# Side-Chain Recognition Between a Minibinder and a HEPN Domain Protein

The target was the pEK499-p136 HEPN domain-containing protein from Alistipes.

Target sequence: MGKTININNLSKEEINSFYDFVCDYELNIKNKYGNYNLNDTKLIAFCATNHIALKNKRSKLPYLFWFSTHQDKRTKINDKAHHLMRHIRNAFAHGLIKKEGKNFTFQDYSTIGTQTMGGHIRCDLFWAMLDLLKHTKL

Starting minibinder sequence: QEEDEAEEEEEIEEVVEEIEDAVLRIREMIRKMSSSKREEMEERFVVLLILFYLAEDINDLPMLKEALKALKEFEKILQ

The predicted pose of the binder on its target:
Amino acid sequence: MGKTININNLSKEEINSFYDFVCDYELNIKNKYGNYNLNDTKLIAFCATNHIALKNKRSKLPYLFWFSTHQDKRTKINDKAHHLMRHIRNAFAHGLIKKEGKNFTFQDYSTIGTQTMGGHIRCDLFWAMLDLLKHTKL
Amino acid sequence: QEEDEAEEEEEIEEVVEEIEDAVLRIREMIRKMSSSKREEMEERFVVLLILFYLAEDINDLPMLKEALKALKEFEKILQ
């Protein structure tokens, strides 16, 4: 019996949109800290309205990104917004974004196999959230 | 001291769990309401969720306890 393979189910348009995000990440976000804000008022209101949790641990809420963060070694800043975007980029790059009905699921793993991010969110809410997050840019 | 910080962090986790349980119960109550009543209650619920999100981000135990108290009072209104 062969291995069970997860089915991604991403549309062509969704793949292009993730690719556009990854390109923006590599050019403008990677290794740059302090430029985005998860506590932006518009972003928080959107997340609260749609019951989306963005936190560093698991949650019982229906839509969630839980993800590990760390301080940047040089600046000593723990930029949670940067780390969320880093994990989303990693999830796409490693083929760990799936569409199930109208929801995306996300995973990211460390090199030793420990899960470092999990996400579950309605597709339309994800794009709106990501857009709001990127518009927090200082 | 480090032991006091560990105890406070454990209490924070307990309060957050209680908040999330209340949030899930409130969502279920609101979902069962008529459409007109649901919209009003959802607006009030979102304000409380914003309070919770801000309290959780700063990891402030007193603020989290205020959010929990407010959510429990809101839950009583829904019953």

All structures and binding effects described here were computed, and would need to be confirmed by experiment.

## 1. V23K/L24Y/R27Q/E56W

With V23K/L24Y/R27Q/E56W, predicted binding fell sharply relative to the starting design. Originally, binder V23 and L24 lay against target L61 and K60, respectively, binder R27 met target H51 and P62, and binder E56 formed a salt bridge with target K55. The variant could not be placed reliably. Removing an acid and adding a lysine near a lysine-rich surface may have been unfavorable, but no substitution was isolated. The starting design remained the current lead.

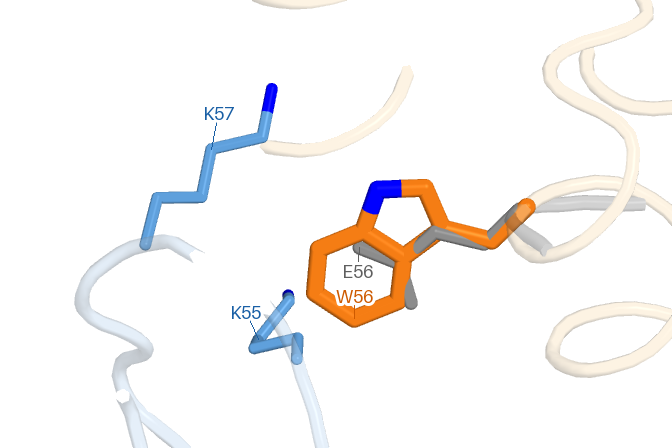
E56W near target K55 and K57, overlaid on the earlier pose, with the old side chain gray, the new one orange and target residues blue. The close-ups each come from a single predicted structure, whose polar contacts are dashed; a bond that most other predictions lack is treated as absent in the text.

## 2. V47A

Swapping in V47A left an about equally good binder in the prediction. Neither valine nor alanine at this position in the binder's second helix made a lasting target contact, which probably explained the tolerance. The substitution was not kept.

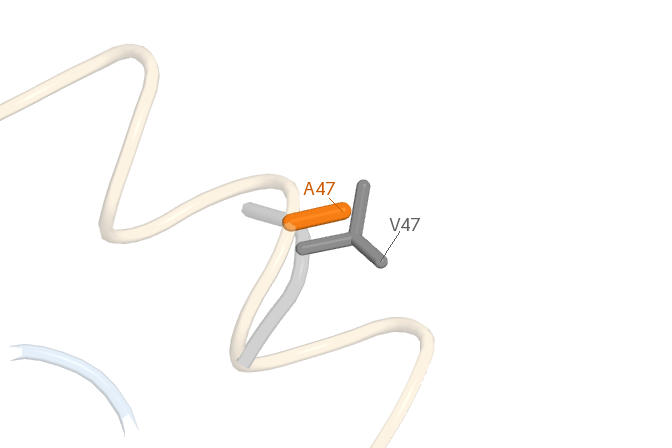
V47A, with no target residue close enough to be drawn.

## 3. L24E/F45V/I50T/E56P

Owing to L24E/F45V/I50T/E56P, the modelled interaction was severely undermined. In the current lead, binder F45 rested against target H51, and binder I50 covered target I44, A45 and A48. Both were replaced, along with the binder's contacts to target K60 and K55 at positions 24 and 56, and no dependable binding mode emerged. Proline may also have distorted the second helix.

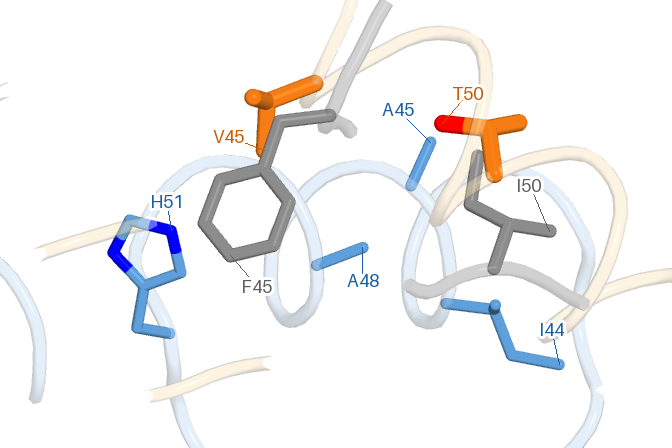
I50T and F45V overlaid on the earlier pose, with target I44, A45, A48 and H51.

## 4. V46L/I50E

In the presence of V46L/I50E, computed binding appeared greatly diminished. Binder V46 had contacted target A48 and T49, next to the nonpolar patch beneath binder I50. The variant's position on the target was uncertain. Burying a carboxylate against that patch would plausibly be costly, although the larger leucine could have contributed.

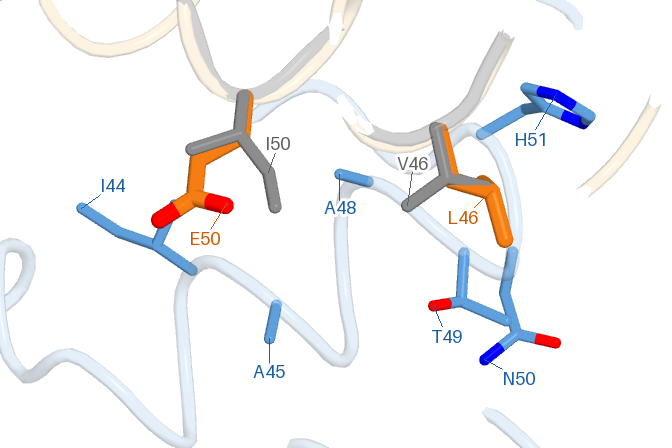
I50E and V46L overlaid on the earlier pose, near target I44, A45, A48 and T49.

## 5. V46T

V46T was predicted to leave the binder about as potent as the current lead. Binder T46 only grazed target A48 and T49, against which valine had packed. Threonine preserves valine's branched shape while adding a hydroxyl, so this site seemed to tolerate modest polarity. Valine was retained.

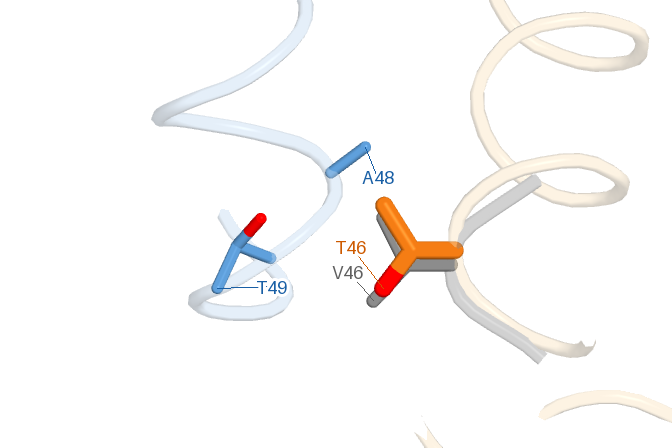
V46T beside target A48 and T49.

## 6. F45W/I50Q

Carrying F45W/I50Q, the binder was expected to bind less readily. The design enlarged the ring facing target H51 and put a polar amide where isoleucine had met target I44, A45 and A48. Either could have disturbed the fit, but no reliable arrangement was available to distinguish them.

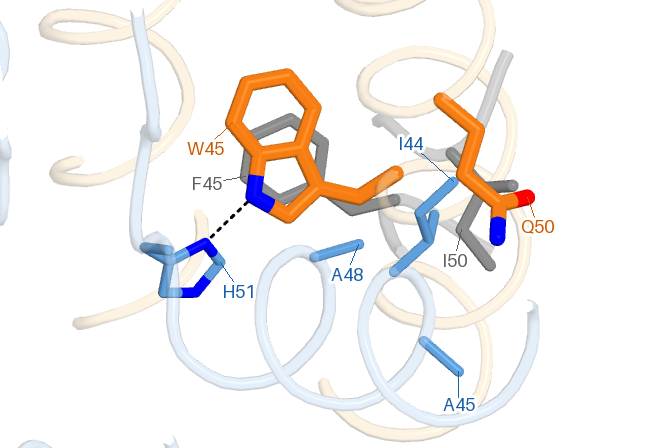
I50Q and F45W with target I44, A45, A48 and H51.

## 7. E20Y

With E20Y, predicted binding dropped steeply. Binder E20, in the first helix, had formed a salt bridge with target K55 and hydrogen bonds to target S59 and the backbone of target K60. The tyrosine variant found no convincing placement. A bulky neutral ring presumably could not replace the carboxylate in this polar network.

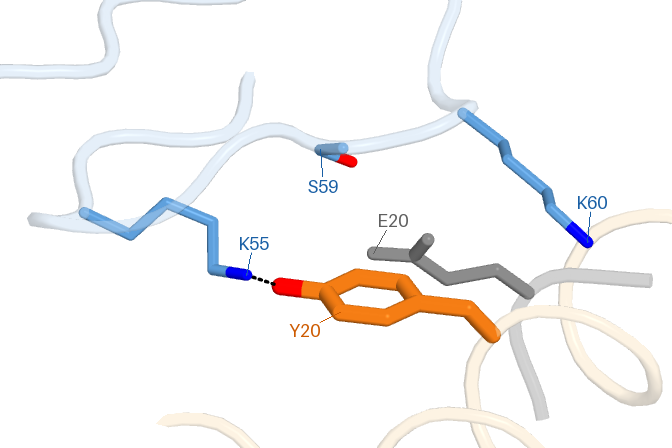
E20Y with target K55, S59 and K60.

## 8. E42D

Introducing E42D left computed binding strength essentially unchanged. Binder E42 had only brushed target T49 and H51, and the shorter aspartate made no persistent contact, while binder Y53 gained one with target I44. Little apparently depended on the longer acid's reach, and the current lead stood.

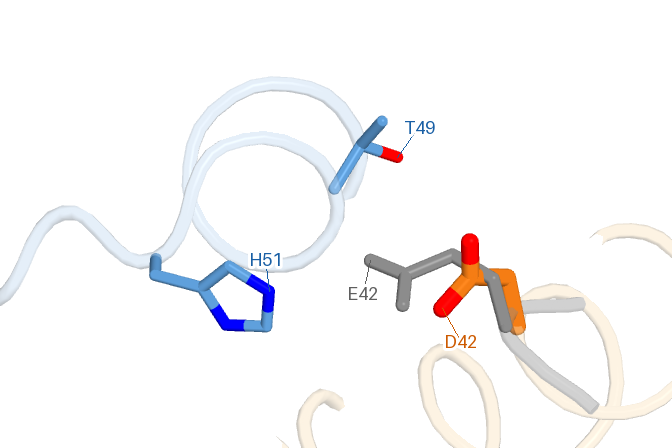
E42D near target T49 and H51.

## 9. E20P/Y53H

As a result of E20P/Y53H, the predicted interaction was greatly weakened. Binder Y53 had nestled against target C47, A48 and I52 and hydrogen-bonded to the backbone of the last. The new contacts could not be assigned with confidence. Proline removed the binder's acid at position 20 and may have disrupted the first helix, leaving histidine's own effect unknown.

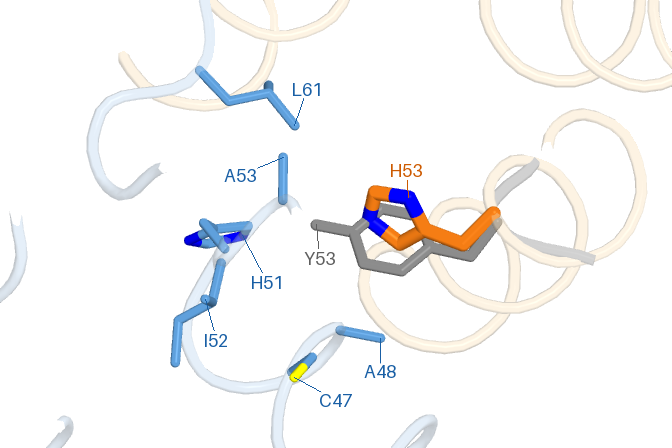
Y53H overlaid on the earlier pose, near target C47, A48 and I52.

## 10. E20D/F45H/L49T/L54Y

With E20D/F45H/L49T/L54Y present, modelled binding appeared much reduced. Binder F45, L49 and L54 had presented nonpolar surfaces to target H51, A48 and I44, respectively. The variant had no well-defined bound position. Making that face more polar while reshaping it was a plausible cause, though the shortened acid at binder position 20 could not be assessed separately.

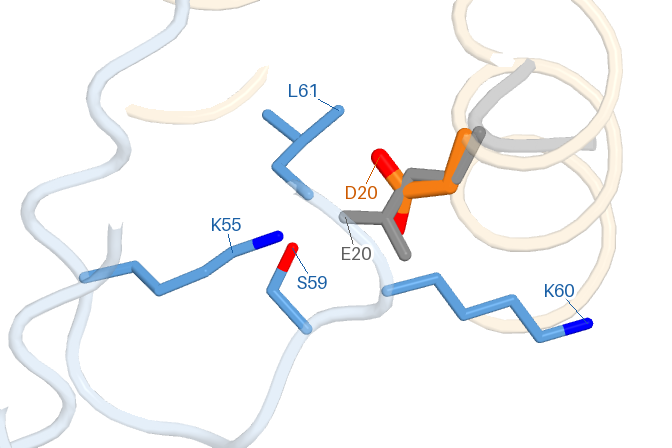
E20D overlaid on the earlier pose, with target K55, S59, K60 and L61.

## 11. L49F

L49F was predicted to render the binder less potent than the current lead. Binder L49 had fitted against target A48, whereas the phenylalanine variant could not be positioned with certainty. Since both side chains are hydrophobic, the ring's size or rigidity was the likelier difficulty.

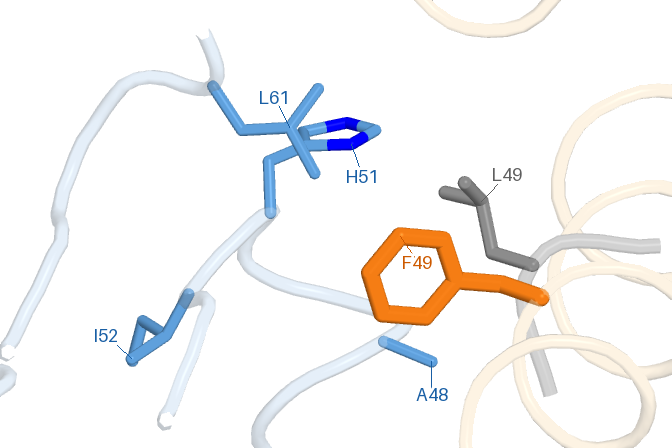
L49F with target A48, H51, I52 and L61.

## 12. E20D/V23I/D57N/A70L

Bearing E20D/V23I/D57N/A70L, the binder was expected to bind far more readily. Binder D20 kept the salt bridge to target K55 and the hydrogen bond to target S59, gave up the bond to the target K60 backbone, and touched target L61. Binder I23 met target L61 as valine had. Binder N57 lost aspartate's salt bridge to target K80, but retained target N39 and added a hydrogen bond to the target L38 backbone, plausibly because an amide can donate as well as accept. Binder position 70, in the third helix, had no stable target contact before or after.

Elsewhere, binder L24 reached target L61 and binder Y53 reached target I44, while binder E17 lost its salt bridge to target K60. No single substitution could be credited, and all four passed into the current lead.

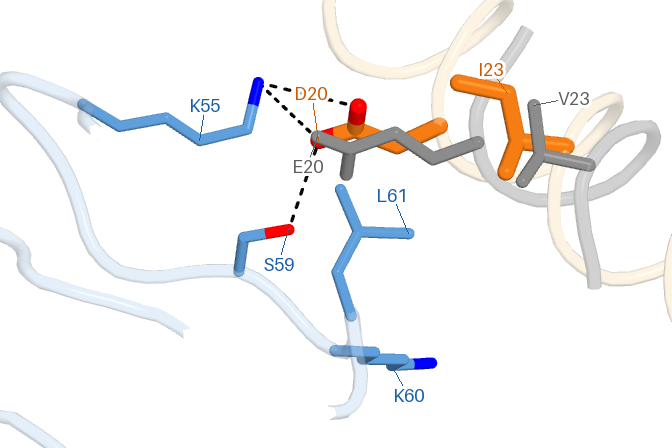
E20D and V23I with target K55, S59, K60 and L61.

## 13. D20N/I50L

With D20N/I50L, computed binding went down sharply. Asparagine removed the charge that binder D20 had paired with target K55, and leucine moved the branch point of the side chain lying on target I44 and A45. No trustworthy complex resulted. Loss of the salt bridge would agree with design 7, but altered packing remained a possible cause.

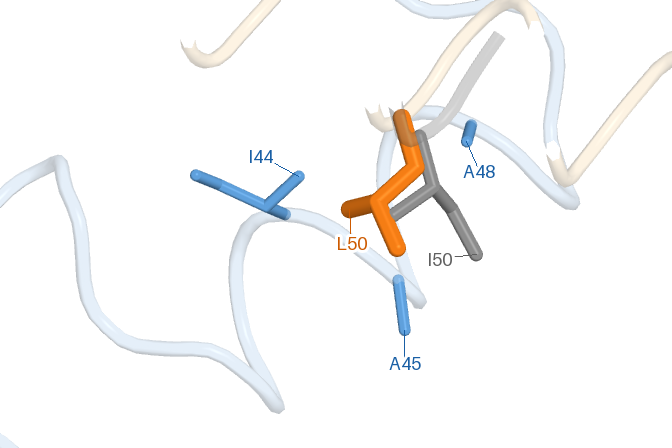
I50L with target I44, A45 and A48.

## 14. E13D

Swapping in E13D produced a stronger predicted binder. In the first helix, binder E13 and its replacement both lay against target K57 and formed a salt bridge with it, so the contacts did not explain the gain. This design became the current lead.

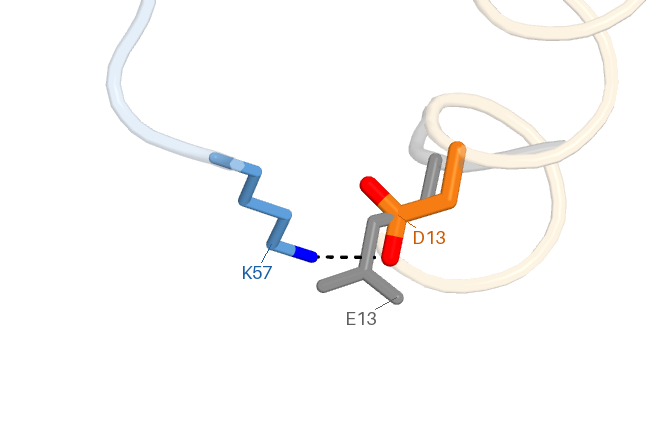
E13D beside target K57.

## 15. D13Q/R27N/Y53V/E56Y

Through D13Q/R27N/Y53V/E56Y, the modelled interaction was badly undermined. The binder lost the acids that had paired with target K57 and K55, the arginine that had hydrogen-bonded to target H51, and the tyrosine that had spanned target I44, C47, A48 and I52. Its placement became unreliable, and the losses may have been cumulative.

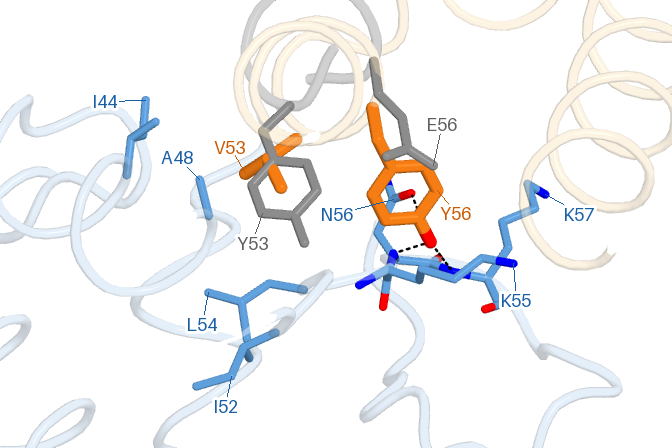
Y53V and E56Y near target I44, A48, I52 and K55.

## 16. V16A

In the presence of V16A, predicted binding appeared greatly diminished. Binder V16 had made only glancing contact with target K55, and alanine made none that lasted. So small a contact hardly accounted for the result; valine may instead have supported the first helix's packing between binder D13 and D20.

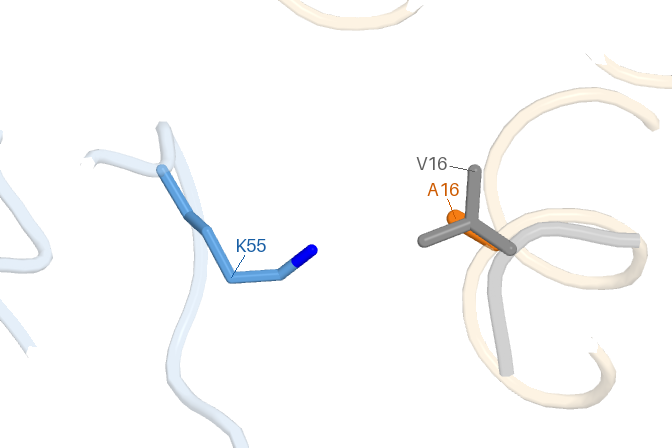
V16A near target K55.

## 17. F45E

F45E was computed to make the binder far less potent than the current lead. Phenylalanine had lain against target H51, which glutamate scarcely reached. Binder E42 also lost a hydrogen bond to that histidine, while binder R27 and Y53 lost contact with target P62 and I44, respectively. The ring thus seemed to help seat neighboring side chains in a way that a flexible acid could not.

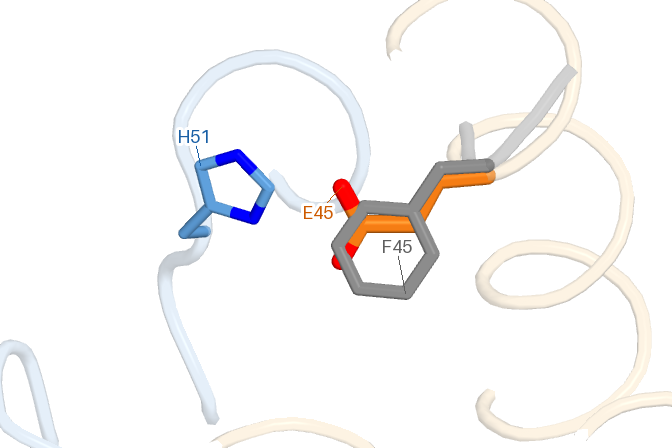
F45E beside target H51.

## 18. I50A/Y53Q

With I50A/Y53Q installed, the binder was expected to bind more readily. Binder A50 only skimmed target I44 and A48, whereas isoleucine had packed against target I44 and A45. Binder Q53 kept tyrosine's contact with target I44 but left target C47, A48 and I52, instead meeting target L54 and hydrogen-bonding to its backbone. Binder L49 gained target H51, binder E56 bonded to the target N56 backbone, and binder N57 shifted its packing from target N39 to L38.

The two smaller side chains may have let the second helix settle differently against the target's backbone, though neither substitution was tested alone. Both entered the current lead.

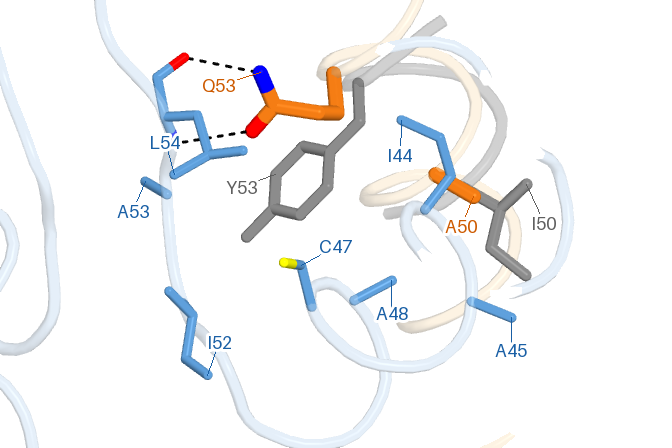
Y53Q and I50A near target I44, A48, I52 and L54.

## 19. E28A

With E28A, predicted binding stayed about where it was. Neither side chain at this position in the binder's first helix engaged the target consistently, suggesting that an acid without a target partner mattered little. The substitution was not adopted.

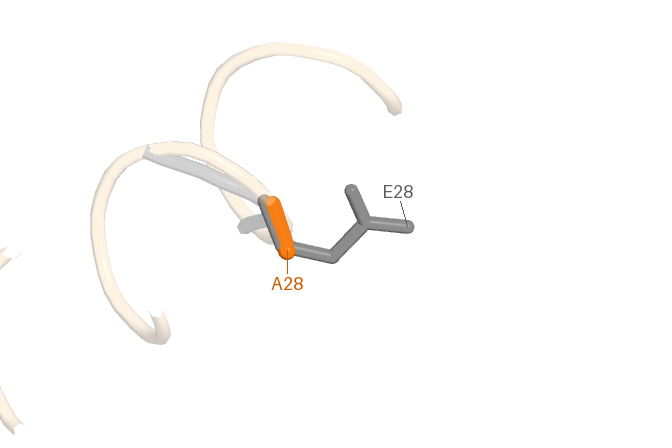
E28A, with no target residue near enough to be shown.

## What the target wanted from a binder

The best design overall was design 18, which carried E13D/E20D/V23I/I50A/Y53Q/D57N/A70L and was predicted to bind far better than the start, with a confidently modelled interface.

Final sequence: QEEDEAEEEEEIDEVVEEIDDAILRIREMIRKMSSSKREEMEERFVVLLALFQLAENINDLPMLKEALKLLKEFEKILQ

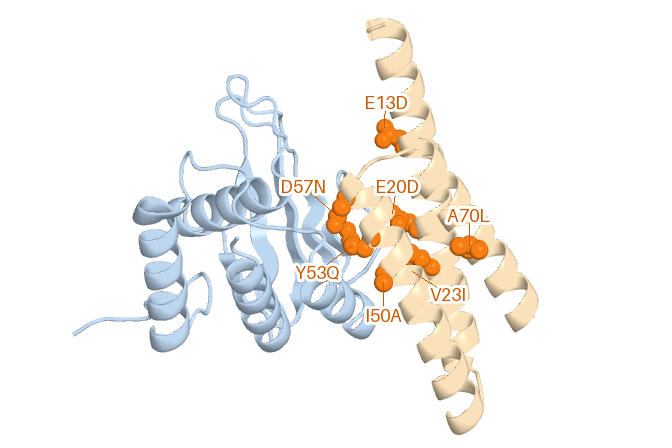
The whole final complex, with the target pale blue, the binder pale orange and side chains that differ from the start as orange spheres.

The predictions favored acids facing the target's lysines: binder D13 at target K57, binder D20 and E56 at target K55, and binder D21 at target K60. Nonpolar packing accompanied these pairs, with binder I23 and L24 on target L61, aromatic binder F45 on target H51, binder V46 and L49 on target A48, and binder L54 on target I44. Amides at binder positions 53 and 57 hydrogen-bonded to the target's backbone, although each was favored only in combination, glutamine alongside a small residue at position 50.

The predictions argued against tyrosine at binder position 20, glutamate at 45, phenylalanine at 49 and alanine at 16. Every design that removed the acid at position 20 or put proline into an interface helix was also predicted to bind much more weakly, as were most with threonine, glutamate or glutamine at position 50, and none of those improved; these last substitutions and the prolines were only ever tested alongside others.